# Reviewing a minibinder against lumazine synthase

An arginine projects from a helix of the target, 6,7-dimethyl-8-ribityllumazine synthase from Acidimicrobiia, offering a long stem for packing and a charged tip for hydrogen bonds. It belongs to a site that spans a helical face, a neighbouring strand edge and nearby loops.

Target sequence: MASGDERPSPPTTLSGKGLRIAVIRASWNATIVDRLMAGTERALSDFDVDIAERVSVPGCFEIPLACRTLALSGNFDAIIAIGAIIRGETTHYEIVSNVAASGIQAVQLETGIPIAFGVLSVESQDQARARSEGAGGHNVGAEAARVAVEMAQLTADWR

Starting binder, 91 residues: GEYEVYGYLESGYNDRRTFTLFIKNKEGEIVMIAFFNVEIKDDDEYEILSSSFFTPDDELIEPEDLEDEEYSEEFKLVEEAAKEFLKENRR

This is the structural model for those sequences.
């Protein structure tokens, strides 16, 4: 599959007006996660989305269950998962990263509710900052917001 | 006022709360975004565990710049709003 670090600019007509989107964020690594959330907030505002619900969980290990809970509620057209996992000295990094990614994927396939993946799994704080820049830079939270809007519209079109 | 402040409480856990404050001008444009992570203490007190402030272009405003003349009014407004928001949403 493609390298995946750069995405085309969204079309000028992309609008998320009326979409009910929830954002779930991890509390761990709050400084980095706040940067991702700022990008998510800006991007959703640009797409005319008012966030329907904001939820925080302790860490990325808890994100899939929160996603499932919200997806099954029937209240949302898409969910954005925001978090940051930065490699330490143990294998905990790989376990949490794998659980978050596979768990989120399983939930969206099980429920049919798109869940945009805005969870960083990086080797260092510098890598995390490089992926959580302000406007005009690279922000994985902003990219996840775009994906959430696009997938919500795709699933709505084929319902 | 000249500014409007809106807040959103995230569903938290235990005594931990996270909330977001937006400062908007009269035209409805965001002029500052703040994230607060707090711990609720006994006796209706709280401790700010971390906070982050951003421009409308989601650029982080460094702590030393928050007290400078450029942001000092907005910063004071956000701090006052955070106190009131915590009072209204404590229990």
């Amino acid at each position: 599959m493609a390298s995946g670090d750069e995405r085309p600019s969204p079309p000028t007509t992309l609008s998320g007006k009326g979409l009910r989107i929830a954002v779930i964020r991890a509390s761990w690594n709050a400084t980095i996660v706040d940067r991702l959330m700022a990008g998510t907030e800006r991007a959703l505002s640009d797409f005319d989305v008012d966030i329907a619900e904001r939820v925080s969980v302790p860490g990325c290990f808890e994100i899939p269950l929160a996603c499932r809970t919200l997806a099954l509620s029937g209240n949302f057209d898409a969910i954005i998962a925001i978090g940051a996992i930065i490699r330490g000295e143990t294998t905990h990094y790989e376990i949490v990263s794998n659980v978050a990614a596979s768990g989120i994927q399983a939930v969206q396939l099980e429920t049919g509710i798109p869940i945009a993946f805005g969870v960083l799994s990086v080797e260092s704080q510098d890598q995390a900052r490089a992926r959580s820049e302000g406007a005009g830079g690279h922000n994985v939270g902003a990219e996840a917001a775009r994906v959430a809007v696009e997938m919500a519209q795709l699933t709505a079109d084929w319902r | 006022g000249e500014y409007e402040v809106y807040g959103y409480l995230e569903s938290g856990y235990n005594d931990r709360r996270t909330f977001t404050l937006f400062i908007k001008n009269k035209e409805g444009e965001i002029v500052m975004i703040a994230f607060f992570n707090v711990e609720i203490k006994d006796d209706d007190e709280y401790e700010i565990l971390s906070s982050s402030f951003f421009t409308p272009d989601d650029e982080l405003i460094e702590p030393e710049d928050l007290e400078d003349e450029e942001y000092s009014e907005e910063f004071k407004l956000v701090e006052e709003a955070a106190k009131e928001f915590l009072k209204e949403n404590r229990r």

All structures here were computer models, and every effect on binding was predicted by scoring them rather than measured.

At the start, the binder's Phe35 and Phe54 lay against the target helix, and its Asp58 formed a salt bridge with that arginine, Arg42. Binder Ser11 made backbone hydrogen bonds with target Arg54 and Ser56 on the strand. A script chose the replacements, applying each round to the best design so far, called the parent. Residues below are the binder's unless assigned to the target.

## Round 1: isoleucine 33 to glutamine

Replacing isoleucine 33 with glutamine reduced predicted binding, and the parent stayed. This third-strand residue had no consistent target contact, yet the variant could not be placed with confidence. The contacts did not explain the loss.

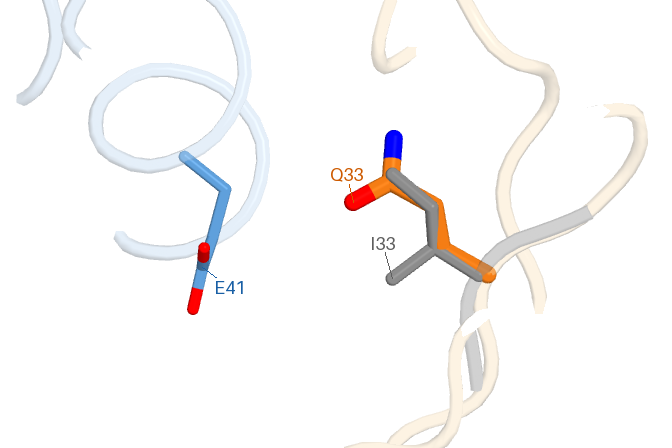
Isoleucine 33 to glutamine, overlaid on the parent's pose near target Glu41, with the old side chain gray, the new one orange and target residues blue. In every panel, a dashed line is a polar contact in that particular model; the discussion ignores those that don't recur across predictions.

## Round 2: phenylalanine 22 to histidine

Changing phenylalanine 22 to histidine was inferior by the score and was dropped. From the second strand, Phe22 had only grazed target Glu41 and Arg54. The variant had no reliable pose, so any cost of the more polar ring remained conjecture.

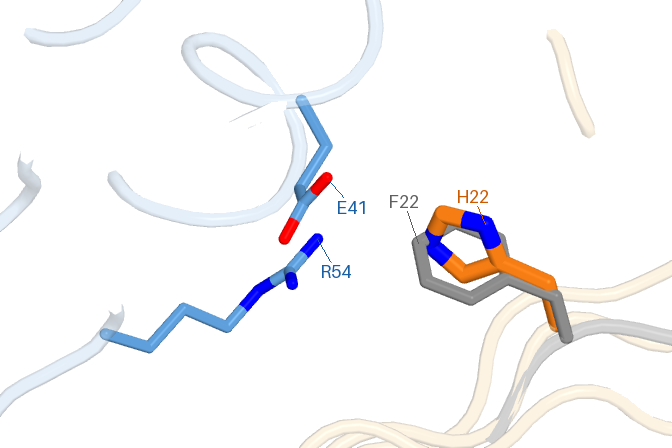
Phenylalanine 22 to histidine, overlaid on the parent's pose beside target Glu41 and Arg54.

## Round 3: phenylalanine 54 to methionine

Predicted binding fell when phenylalanine 54 became methionine, so the parent was kept. The fourth-strand ring had rested on target Asp34, Arg35 and Ala38, whereas the variant's placement was uncertain. A flexible chain may cover that helical patch less well than a flat ring.

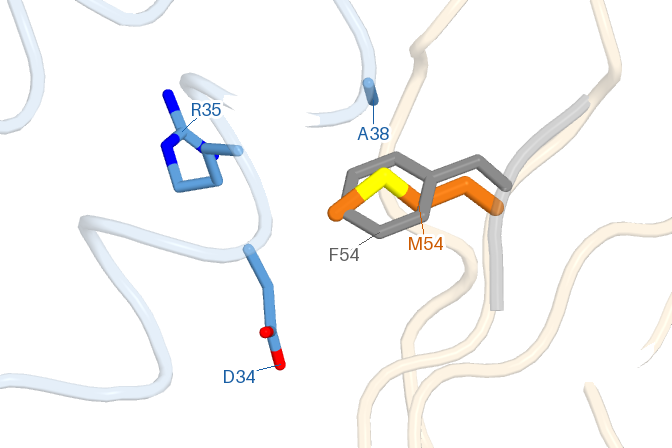
Phenylalanine 54 to methionine, with target Asp34, Arg35 and Ala38.

## Round 4: leucine 9 to isoleucine, glutamate 59 to proline

Leucine 9 to isoleucine with glutamate 59 to proline scored as inferior and was set aside. Leu9, in the first strand, had brushed target Arg54, and Glu59, in a loop, had brushed target Gly134 and Ala135. No dependable pose emerged, and neither replacement could be singled out.

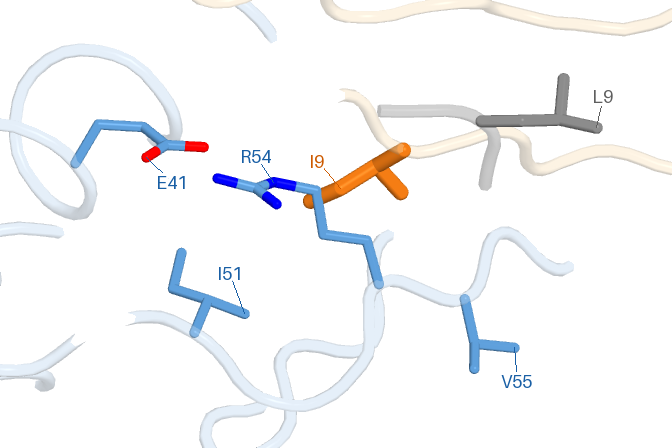
Leucine 9 to isoleucine, overlaid on the parent's pose with target Glu41, Ile51, Arg54 and Val55.

## Round 5: glutamate 10 to aspartate

Shortening glutamate 10 to aspartate greatly improved predicted binding and gave a new parent. In its loop, Glu10 had packed against target Arg25, Arg54 and Val55. Asp10 kept the Arg54 contact and hydrogen-bonded to target Ser56, suggesting that the shorter chain put the same charge in a better place.

Elsewhere, Asn37 gained a hydrogen bond to target Asp34, while Ser11 lost its packing on target Val55 and a hydrogen bond to target Ser56.

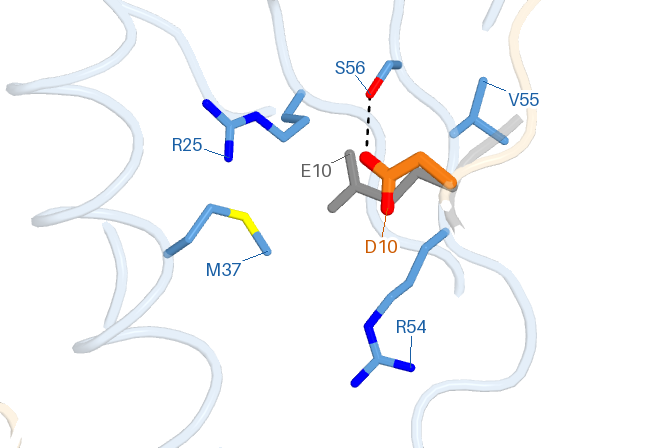
Glutamate 10 to aspartate, with target Arg25, Met37, Arg54, Val55 and Ser56.

## Round 6: proline 56 to glutamate

The replacement of proline 56 with glutamate was superior by the score and was carried forward. This loop position went from skimming target Arg42 to hydrogen-bonding with it through the backbone. Ile30 and Thr55 gained backbone bonds to the same arginine, and Ile30 also packed against it. Removing the rigid proline probably let the loop settle, since the new bonds did not use the glutamate's charge.

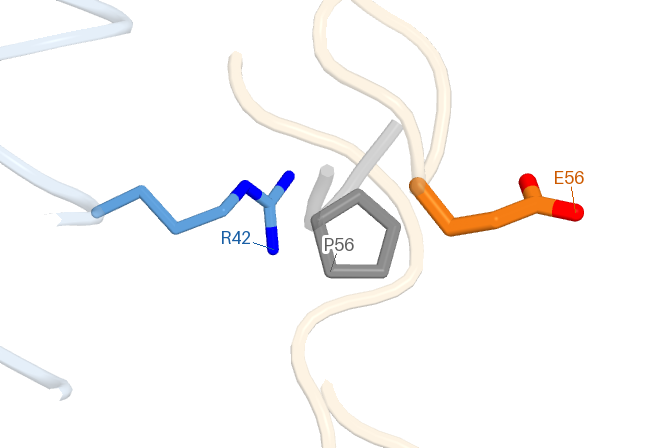
Proline 56 to glutamate, beside target Arg42.

## Round 7: phenylalanine 22 to leucine, isoleucine 23 to leucine, asparagine 37 to aspartate

With leucines at positions 22 and 23 and aspartate at 37, predicted binding dropped sharply and the parent remained. Phe22 had packed on target Glu41, its strand neighbour Ile23 had no stable contact, and Asn37 had bonded to target Asp34 from the third strand. Putting an acid near that acid might have hurt, but the variant lacked a trustworthy pose and the effects were inseparable.

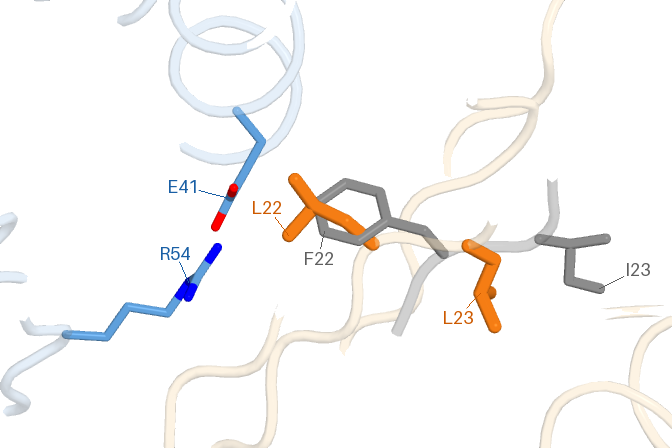
Phenylalanine 22 and isoleucine 23 to leucine, overlaid on the parent's pose near target Glu41 and Arg54.

## Round 8: serine 11 to lysine, threonine 18 to valine

Serine 11 to lysine together with threonine 18 to valine improved predicted binding, making this the parent. Lys11 preserved the backbone pairing with target Arg54 and Ser56, and packed against target Glu53 where serine had made a hydrogen bond. In the second strand, Val18 kept the packing on target Arg25 but gave up threonine's bond to target Ser56. A positive charge near the glutamate plausibly helped, though neither replacement was tested alone.

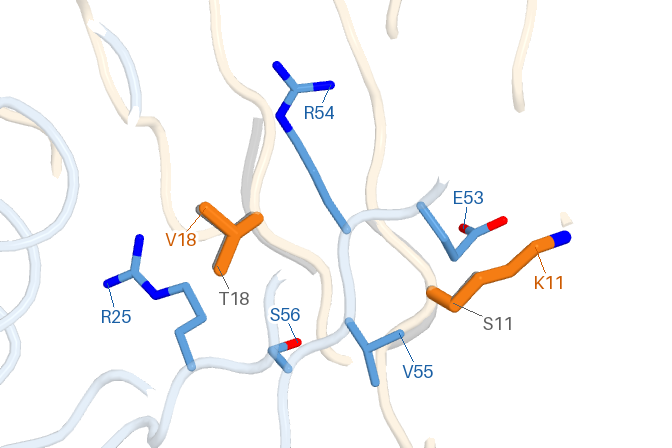
Serine 11 to lysine and threonine 18 to valine, with target Arg25, Glu53, Arg54, Val55 and Ser56.

## Round 9: tyrosine 13 to histidine, isoleucine 30 to tryptophan

Changing tyrosine 13 to histidine and isoleucine 30 to tryptophan proved inferior by the score, and neither loop replacement was retained. His13 still packed on target Val57 and Pro58, but bonded to the backbone of target Ser56 instead of reaching target Ser27. Trp30 spread across target Glu41, Arg42 and Ser45, while positions 30 and 55 lost their backbone bonds to that arginine. These losses may have outweighed the wider packing and new contacts from Ile33 and Asn37.

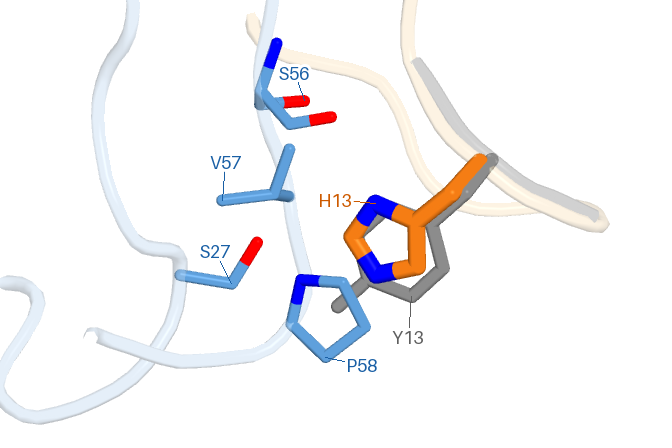
Tyrosine 13 to histidine, with target Ser27, Ser56, Val57 and Pro58.

## Round 10: phenylalanine 54 to tyrosine

Taking phenylalanine 54 to tyrosine greatly reduced predicted binding, leaving the parent in place. The ring still met target Asp34 and Arg35 but lost target Ala38, and Phe35 came away from target Glu41. The added hydroxyl probably shifted a closely fitted ring. As with methionine, even a related side chain fell short here.

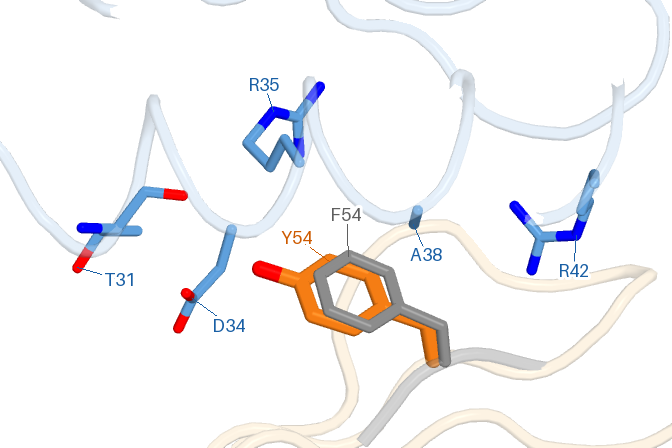
Phenylalanine 54 to tyrosine, with target Thr31, Asp34, Arg35, Ala38 and Arg42.

## Round 11: lysine 26 to glutamate

Predicted binding was essentially unchanged by lysine 26 to glutamate, and the parent stood. Neither side chain made lasting contact with the target from this loop, which probably explained why charge reversal mattered little. Asp58 lost its packing on target Gly134 without evident cost.

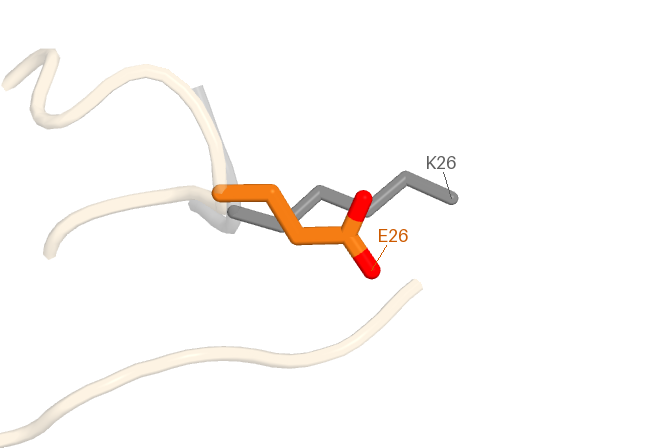
Lysine 26 to glutamate, with no target residue near enough to draw.

## Round 12: asparagine 37 to aspartate

On its own, asparagine 37 to aspartate scored about level with the parent and was not adopted. Asn37 by now only grazed target Arg25 and Asp34. Asp37 made no persistent contact, and Ser52 stopped packing on target Asp34. This weakened the case against aspartate in round 7, although that parent had been different.

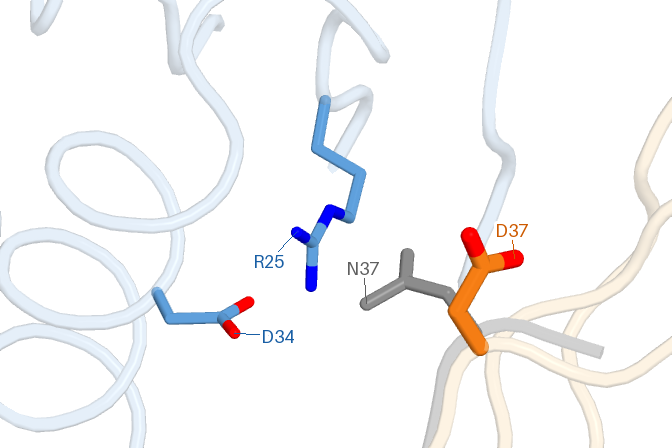
Asparagine 37 to aspartate, near target Arg25 and Asp34.

## Round 13: aspartate 10 to serine, valine 18 to serine

Replacing both aspartate 10 and valine 18 with serine was far inferior by the score, so the parent continued. Ser10 still packed on target Arg54 but lost aspartate's hydrogen bonds to the side chain and backbone of target Ser56. Ser18 bonded to that serine instead, while losing the packing on target Arg25. Either loss could have mattered, though the first fitted the preference for aspartate seen in round 5.

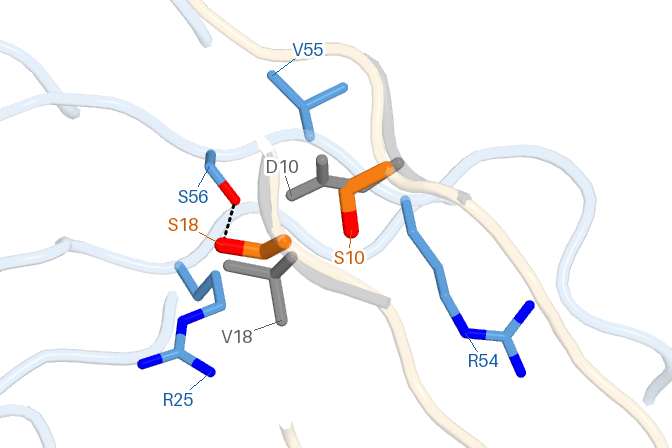
Aspartate 10 and valine 18 to serine, with target Arg25, Arg54, Val55 and Ser56.

## Round 14: phenylalanine 22 to methionine

Phenylalanine 22 to methionine made no appreciable difference to predicted binding, and phenylalanine stayed. Both residues packed on target Glu41, so an aromatic ring seemed unnecessary for that contact.

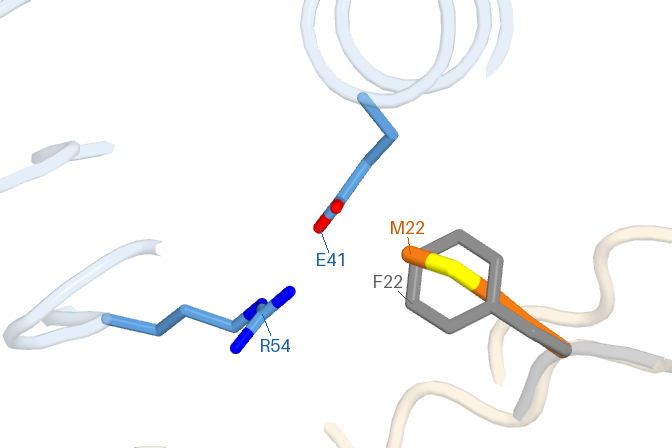
Phenylalanine 22 to methionine, beside target Glu41 and Arg54.

## Round 15: isoleucine 33 to glutamine, aspartate 44 to lysine, glutamate 56 to alanine

Combining glutamine at 33, lysine at 44 and alanine at 56 improved predicted binding, and all were carried forward. Gln33 kept the packing that Ile33 had by then acquired on target Ala38 and added a hydrogen bond to its backbone. Loop position 44 stayed clear of the target. Ala56 retained the backbone bond to target Arg42, supporting the view that glutamate's charge was dispensable.

Lys24 gained a bond to target Ser45, while Phe22 left target Glu41 and Thr55 lost its bond to target Arg42. Glutamine 33 had fared poorly in round 1, so any benefit from it probably depended on the surrounding replacements.

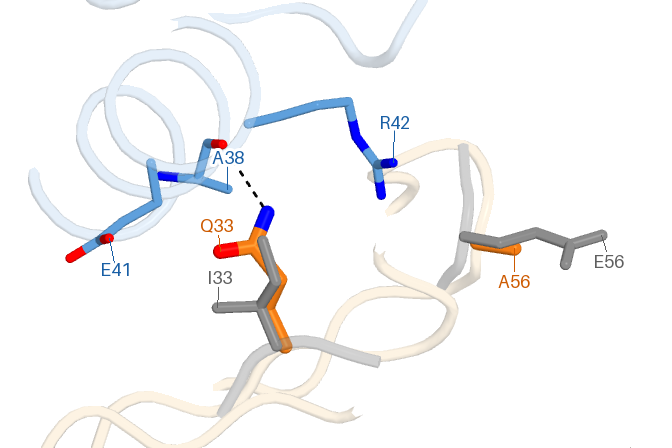
Isoleucine 33 to glutamine and glutamate 56 to alanine, with target Ala38, Glu41 and Arg42.

## Round 16: isoleucine 30 to leucine, alanine 56 to serine, aspartate 58 to methionine

Leucine at 30, serine at 56 and methionine at 58 together reduced predicted binding and were discarded. Ser56 kept the backbone bond to target Arg42, but Leu30 lost its own and hardly reached the arginine. Met58 packed on target Gly39, Arg42 and Gly134 but could not form the salt bridge.

Lys24 and Gln33 also lost their hydrogen bonds, and Phe22 took over from Phe35 against target Glu41. A looser hold on the arginine was a plausible cause, though no replacement was isolated.

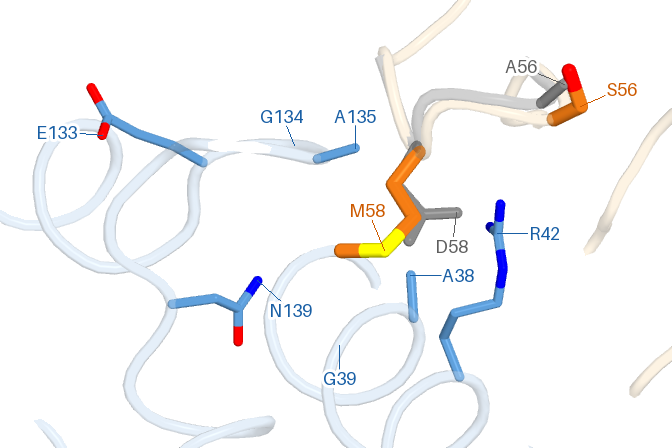
Aspartate 58 to methionine and alanine 56 to serine, with target Ala38, Gly39, Arg42, Glu133, Gly134, Ala135 and Asn139.

## The resulting design

The round 15 design was the best overall, far superior to the start by the score and with a confidently modelled interface. It carried Asp10, Lys11, Val18, Gln33, Lys44 and Ala56.

Final sequence: GEYEVYGYLDKGYNDRRVFTLFIKNKEGEIVMQAFFNVEIKDDKEYEILSSSFFTADDELIEPEDLEDEEYSEEFKLVEEAAKEFLKENRR

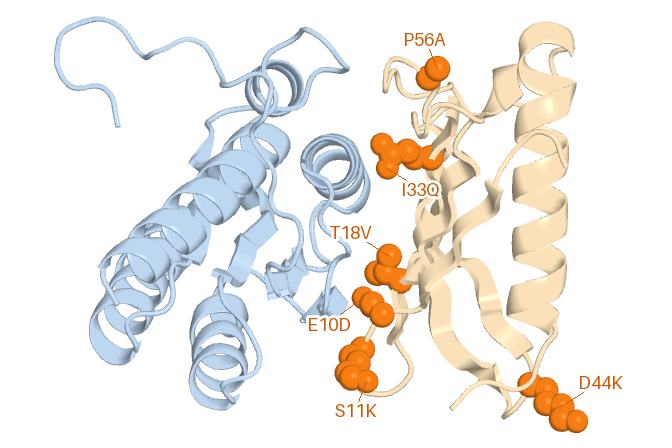
The final complex, with the target pale blue, the binder pale orange and the side chains that differ from the start as orange spheres.

## What the target wants from a binder

Along the target strand, the predictions favored backbone pairing from position 11 and a short acid at position 10 to bond with target Ser56. That aspartate gave the largest gain from a lone replacement. With less direct evidence, they favored lysine at 11, which ended in a salt bridge with target Glu53, valine at 18 against target Arg25, and tyrosine at 13 reaching target Ser27 and Pro58.

On the helix, they favored phenylalanine at 54 over target Asp34, Arg35 and Ala38. Phe35 and Ser52 also held this face but were never varied, and Gln33 suited it only in context. Around target Arg42, the favored arrangement was backbone hydrogen bonds from Ile30 and a non-proline residue at 56, together with an acid at 58.

The predictions argued against methionine or tyrosine at 54, histidine at 22, and combinations that gave up hydrogen bonds from Asp10 or traded the polar contacts around target Arg42 for more packing. Charge changes at the peripheral positions 26 and 37 brought no predicted gain.